# Designing a minibinder against a Geomicrobium ParB/Sulfiredoxin domain-containing protein

Target sequence: MQITDLNEWLYMDEVMRSFKKDDMYFCEFGITYIHPDDVIALSHRKVLRQQKLDRLKEAYKRRGEWYDDPADPIALLLLPDGRFGIRHGNHRIYLAKKQNITKVRALVDIFIPKSLIPIELQNHIQSCEQEIATLKRNMKNIDHLLKAQPLSNESLVIERKLLKTAYNKQVQKLNDRLLEEATKLQLIPIKL

Starting binder, 63 residues: MFFFFNLDLSPDEFLPLLRASIAYLEENGRDSDDVRDFLENYDPDDPNAVFFFFFFFGDELDD

Predicted complex (target, then binder):
């Protein structure tokens, strides 16, 4: 039931052996279309299952075409050489390669080495990260209070919603700033 | 944005999380093989282990 023709694939734990999380900023490039041949690494030691591939084949055959599920996108990491590793969607990428599909919809993530970022910007990012952490902590505190109060508390629900909106806005603002910097540093291939 | 979590879990904190994740998947009739493989290969001296776990499995375990 396992697929054994993976000799040309890499694995993300091998590709990221020298990776140090604390030396990197993370940002999301977003949804884009990529060529499956640019994907070179399976997620951490993933074993592909023939039964899952057969179910995908039958689903696409019934539709008459390749289908990108908007609710469950393939998720990829951009690698330093401009190719991708898989975070989510191993069977779909494998099948797309076998079926000679030339474009698949994917959510692409990017890491940016902190050493490439000017210290003044790093200080700004740290301040943004601290604000985001505070918003997240405040939402967790409200969640605990709501669990301890089985009766509805409209005031806490409204405050939780306002915190979520502020959290999402700050996360997006930080992501946009990091993406701008990644573009300036030429870390994003033109094809994206 | 996943990476705003505190991922500085010690092995004493992380190993119970790994075992609970496996139990969660199995109690819900879901495939736990990849998480079991992760646990079997876990190196407590690897500073990236906690990060990799959430990077690869975080979305799957939120379900």
């Amino acid at each position: 039931m396992q697929i054994t023709d993976l000799n040309e694939w890499l694995y993300m734990d091998e590709v990221m052996r020298s990776f140090k999380k604390d030396d990197m900023y993370f940002c999301e490039f977003g949804i884009t279309y990529i060529h499956p041949d640019d994907v070179i690494a399976l997620s951490h030691r993933k074993v592909l299952r023939q039964q899952k591939l057969d179910r995908l084949k039958e689903a696409y055959k019934r539709r008459g075409e390749w289908y990108d599920d908007p609710a469950d996108p393939i998720a990829l990491l951009l690698l330093p050489d401009g190719r991708f590793g898989i975070r989510h969607g191993n069977h779909r990428i494998y099948l797309a390669k076998k079926q000679n599909i030339t474009k698949v919809r994917a959510l692409v993530d990017i890491f940016i080495p902190k050493s490439l970022i000017p210290i003044e910007l790093q200080n700004h990012i740290q301040s943004c990260e601290q604000e985001i952490a505070t918003l997240k902590r405040n939402m967790k505190n409200i969640d605990h209070l709501l669990k301890a109060q089985p009766l509805s508390n409209e005031s806490l629900v409204i405050e939780r919603k306002l915190l979520k909106t502020a959290y999402n806005k700050q996360v997006q603002k930080l992501n946009d700033r990091l993406l701008e910097e990644a573009t300036k540093l030429q870390l994003i291939p033109i094809k994206l | 944005m996943f990476f705003f979590f505190n991922l500085d879990l010690s092995p004493d904190e992380f190993l119970p999380l790994l075992r609970a994740s496996i139990a969660y998947l199995e109690e819900n009739g879901r495939d736990s093989d990849d998480v079991r493989d992760f646990l079997e290969n876990y190196d407590p001296d690897d500073p990236n282990a906690v990060f990799f776990f959430f990077f690869f499995f975080g979305d799957e375990l939120d379900d």

The site on this Geomicrobium protein combined helical residues (M12, M16, R17, K21), strand residues (F26, L77, R87, H88) and loop residues such as R49. The starting binder met it with phenylalanines from its third helix, acidic side chains and its N-terminal loop. All structures and changes in binding below were predicted computationally, and none was confirmed by measurement.

Each variant was compared with the baseline, the best design up to that point. Substitutions always refer to the binder.

## 1. F38→L/N41→S

In the binder's second helix, F38 rested against target H44 and N41 grazed target R45. The predicted effect on binding was detrimental, and the baseline stayed. The variant could not be placed reliably on the target. Losing the ring beside H44 may have mattered, but the two substitutions were not separated.

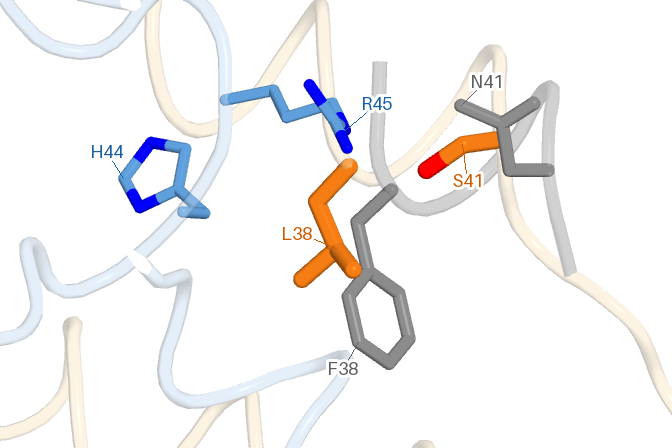
F38→L/N41→S near target H44 and R45, with old side chains in gray, new ones in orange and target residues in blue. Only one of the repeated predictions is pictured each time, with dashes for its possible hydrogen bonds; the text counts only contacts that most of the models share.

## 2. D33→S/F55→W

Binder D33, in the second helix, formed a salt bridge with target R49, while F55, in the third, lay against target L77 and R87. With these substitutions the design ended up a weaker predicted binder and was dropped. No dependable binding mode emerged. Serine removed a charge and tryptophan added bulk, and either could have been responsible.

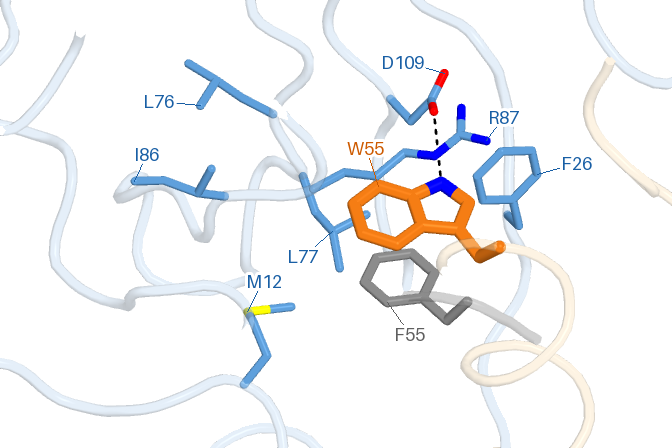
F55→W among target M12, F26, L77 and R87.

## 3. F5→W/D59→S

F5, in the N-terminal loop, had no lasting target contact, and D59, in the third helix, paired with target R87. Predicted binding stayed about level, so the baseline was retained. W5 spread across target F19, K21, M24, Y25, F26 and F111, while S59 lost the salt bridge. A gain and a loss may have cancelled, or neither may have mattered much.

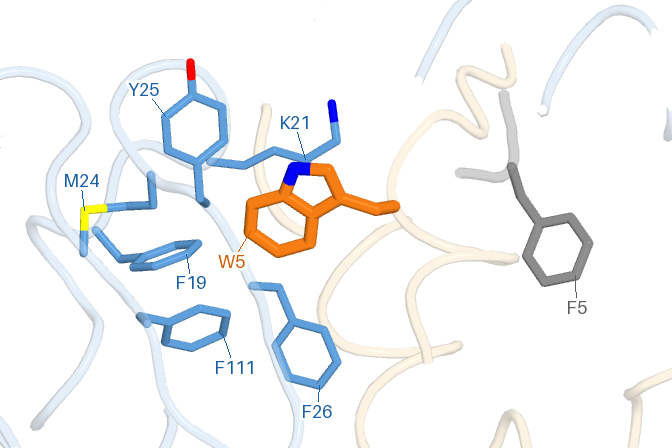
F5→W beside target F19, K21, M24 and F26, with the old binder laid onto the new pose.

## 4. N48→M

Binder N48, in the third helix, touched target F19 and hydrogen-bonded to its backbone. The computed effect of methionine was neutral, and it was not kept. The binder shifted, M48 settled against target R17 and K21, and binder D46 paired with R17. Methionine could touch these basic side chains but could not complement their charge.

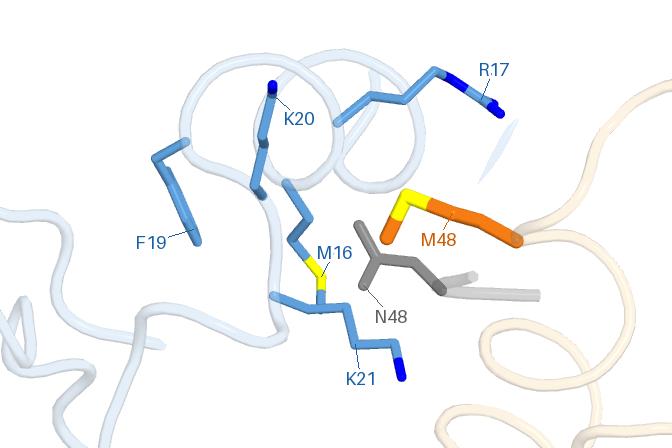
N48→M near target M16, R17, F19 and K21.

## 5. N48→D

The same asparagine, with its hydrogen bond to target F19, was replaced by aspartate. The design ended up a stronger predicted binder and became the baseline. D48 formed salt bridges with target R17 and K21, despite sitting near the like-charged target D22. Binder D46 again paired with R17, and F51 moved from target F19 to M16. Because methionine had produced similar rearrangements without benefit, the negative charge was the likely advantage.

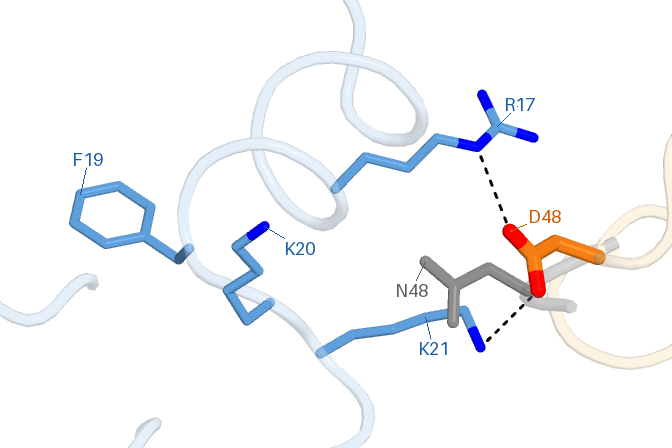
N48→D near target R17, F19 and K21.

## 6. D46→Y/D59→E

Binder D46, in the loop before the third helix, was paired with target R17, and D59 with target R87. Predicted binding fell sharply, and the variant was discarded. Its position on the target was uncertain. Glutamate preserved the charge at 59, so suspicion fell more on losing the acid at 46, although this was not tested alone.

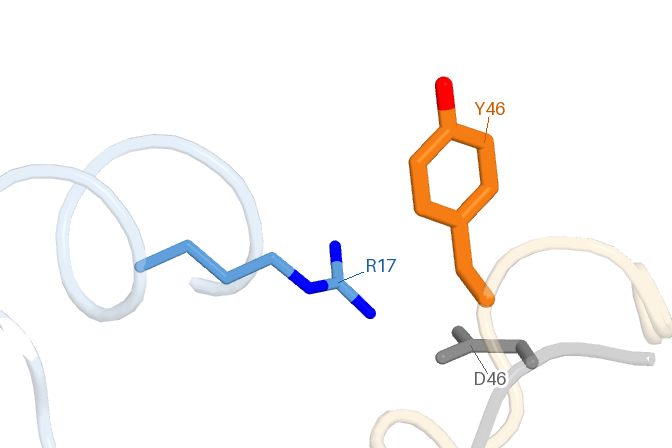
D46→Y beside target R17, with the variant laid onto the earlier pose.

## 7. D59→L/D63→E

Binder D59 held its salt bridge to target R87, while the C-terminal D63 had no regular partner. The modelled effect on binding was neutral, leaving the baseline unchanged. L59 only brushed target A75 and R87, and E63 remained unengaged. As in variant 3, the bridge at 59 appeared dispensable.

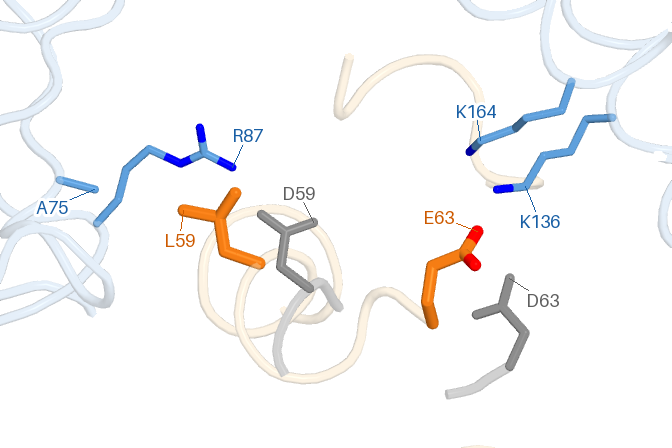
D59→L/D63→E with target A75, R87, K136 and K164.

## 8. D34→K

Binder D34, in the second helix, paired with target K46 and touched target H44, including through a backbone hydrogen bond. Lysine made the design a much weaker predicted binder and was rejected. No reliable complex was obtained. Reversing the charge probably turned attraction into repulsion near target K46 and K52.

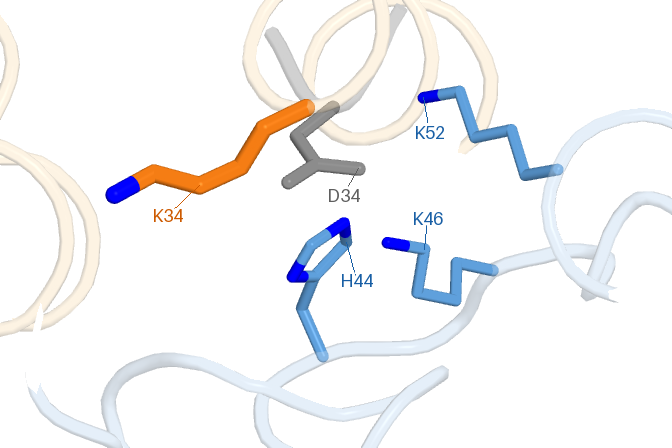
D34→K near target H44, K46 and K52, with the variant laid onto the earlier pose.

## 9. F5→L/D46→G

Binder F5 skimmed target K136, and D46 paired with target R17. Predicted binding dropped far below the baseline, which was kept. The variant found no convincing placement. This second setback on replacing D46 suggested that its charge mattered, though glycine could also have loosened the loop and F5→L may have contributed.

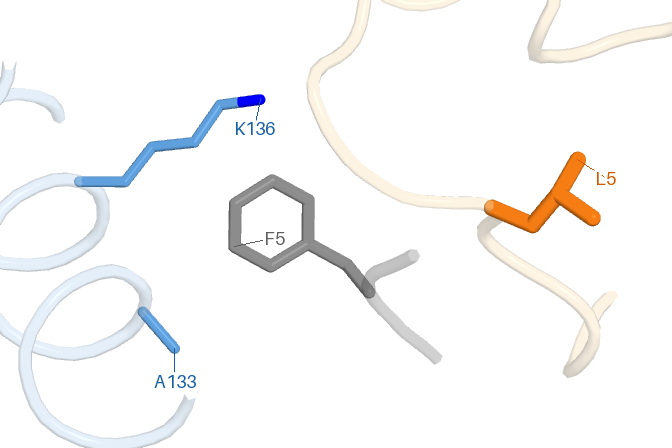
F5→L near target A133 and K136, with the variant laid onto the earlier pose.

## 10. D31→F/D48→N

Binder D31, in a loop, paired with target K52, while D48 bridged target R17 and K21. The predicted effect was strongly detrimental, and neither substitution survived. The binding mode became unclear. N48 merely restored the starting residue, so a drop this large probably also reflected the loss of D31's charge.

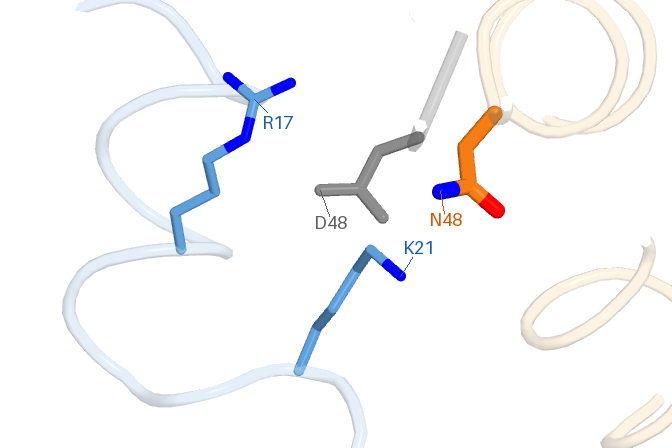
D48→N beside target R17 and K21, with the variant laid onto the earlier pose.

## 11. F4→D/E60→R

In the baseline, neither F4 in the N-terminal loop nor E60 in the third helix held a consistent target contact. The design ended up a stronger predicted binder, and both substitutions were carried forward. R60 lay against target H88 and hydrogen-bonded to it, while D4 remained free. Arginine's reach offered a plausible explanation, but removing an unused hydrophobic ring might also have helped.

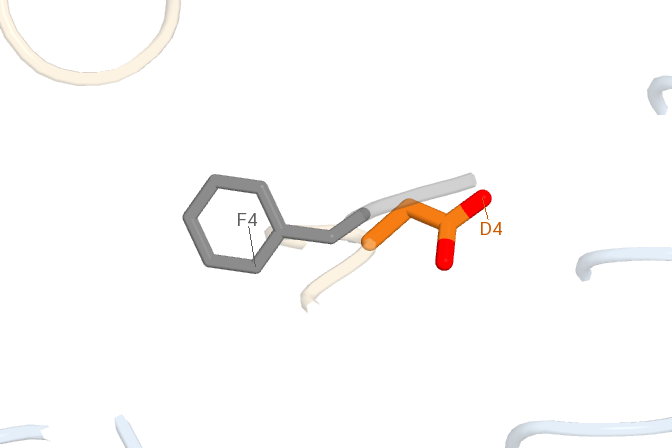
F4→D, with no target residue close enough to be drawn.

## 12. M1→L

The binder's first residue touched target R87 and made a backbone hydrogen bond to target E28. With leucine, predicted binding was flat, so methionine stayed. L1 lay against target F26 and D109 instead, apparently trading one set of contacts for another of similar value.

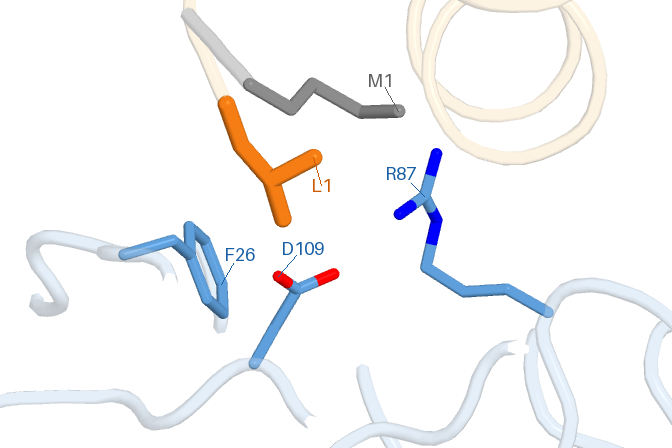
M1→L near target F26, R87 and D109.

## 13. D4→Y

Binder D4 had no persistent partner on the target. The computed effect of tyrosine was neutral, and aspartate was retained. Y4 found no partner either, although neighboring F2 took over from F3 at target F26. This tolerance suggested that the gain in variant 11 had not required a charge at position 4.

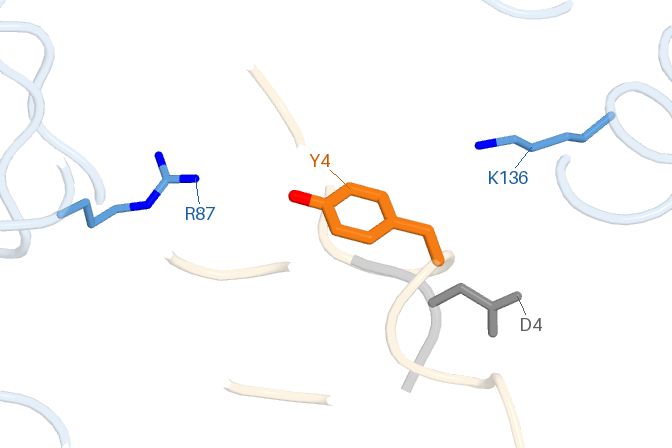
D4→Y with target R87 and K136.

## 14. F3→W/F52→L

In the N-terminal loop, binder F3 touched target F26. In the third helix, F52 lay across target D13, M16, R17 and K21. The design ended up a stronger predicted binder and replaced the baseline. W3 reached both F26 and R87, while L52 kept to M16 and R17. Elsewhere, binder D37 gained a hydrogen bond to target H44, and D34 lost its bridge to target K46. A broader ring in the loop or a smaller side chain in the helix could have improved the fit.

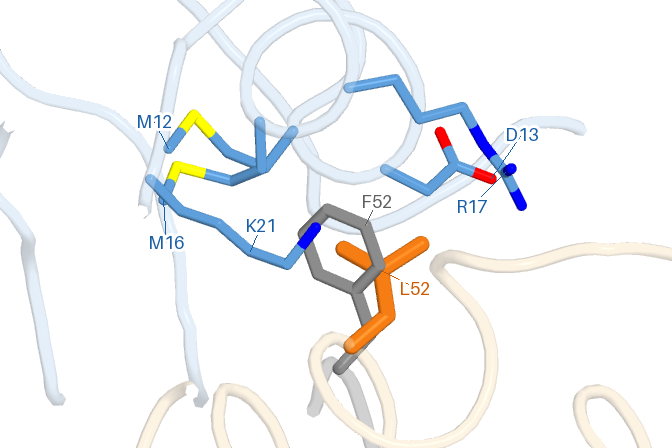
F52→L among target M12, D13, M16, R17 and K21.

## 15. F55→L/D59→N

Binder F55 nestled among target M12, M16, L77 and R87, while D59 paired with R87. Predicted binding went down steeply, and the baseline stood. L55 kept M16 and R87 but lost M12 and L77, N59 made only glancing contacts, and binder R60 lost its hydrogen bond to target H88. Since variants 3 and 7 had tolerated losing D59, an underfilled hydrophobic patch at 55 was the likelier cause.

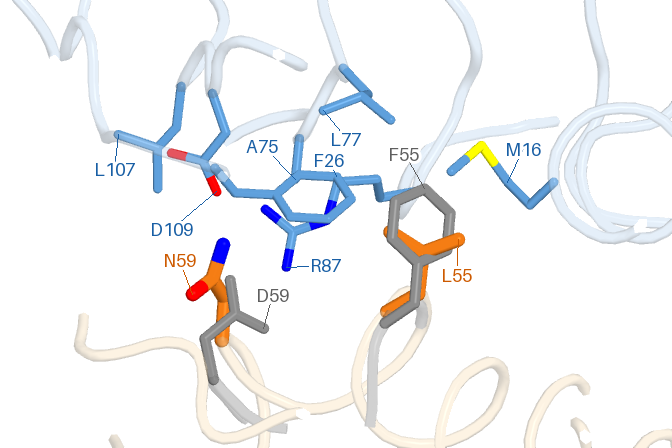
F55→L/D59→N near target M16, F26, L77 and R87.

## 16. M1→G

By this stage, binder M1 only brushed target E28, R87 and V171. The predicted effect of glycine was favorable, and it was adopted. G1 made no lasting contact, but the binder shifted and F2 settled against target F26, R87 and D109, while D34 and D37 let go of target H44. Removing the side chain may have made room for F2, which the similarly bulky leucine would not have done.

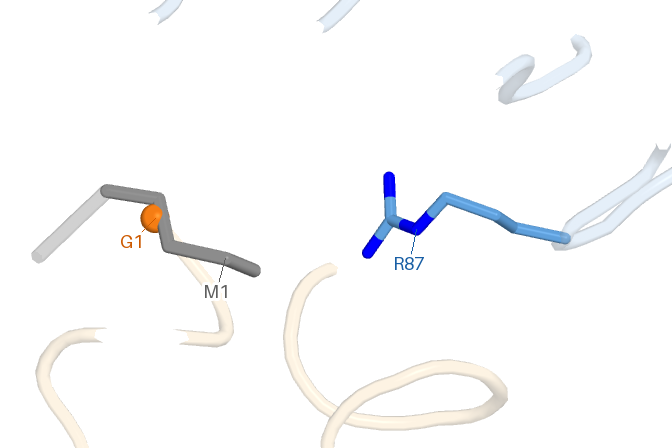
M1→G near target R87.

## The final design

Variant 16 was the best overall, carrying M1→G/F3→W/F4→D/N48→D/F52→L/E60→R. Its predicted binding was far better than that of the start, and its interface was modelled with confidence.

Final sequence: GFWDFNLDLSPDEFLPLLRASIAYLEENGRDSDDVRDFLENYDPDDPDAVFLFFFFFGDRLDD

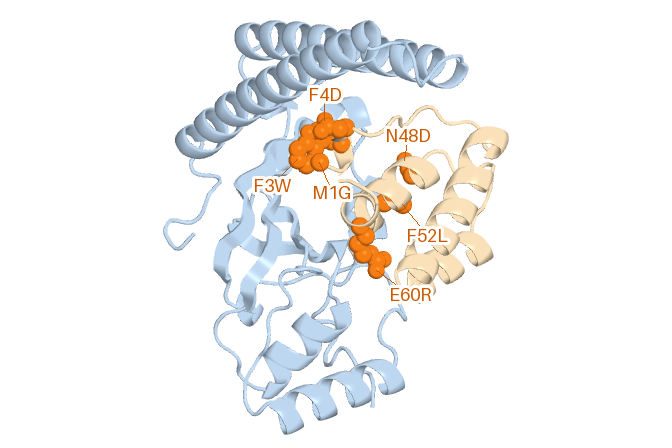
The final complex, with the target in pale blue, the binder in pale orange and side chains that differ from the start as orange spheres.

## What this target wants from a binder

The predictions favored a hydrophobic helix face flanked by acids. Binder F51, L52, F55 and F56 covered the region around target M12, M16, F26 and L77. Phenylalanine appeared best suited to position 55, although both alternatives came with a second substitution.

Aspartate at binder position 48, facing target R17 and K21, had the clearest support. Acids also appeared desirable at 46, for R17, and at 31, 33 and 37, for target R49 and K52. The acid at 59 seemed optional.

At the edges, the predictions favored glycine at binder position 1, aromatic rings at 2 and 3 against target F26, and probably arginine at 60 beside target H88. They argued against a positive charge at 34, against removing the acids at 31 and 46, and against changing the size of the side chain at 55.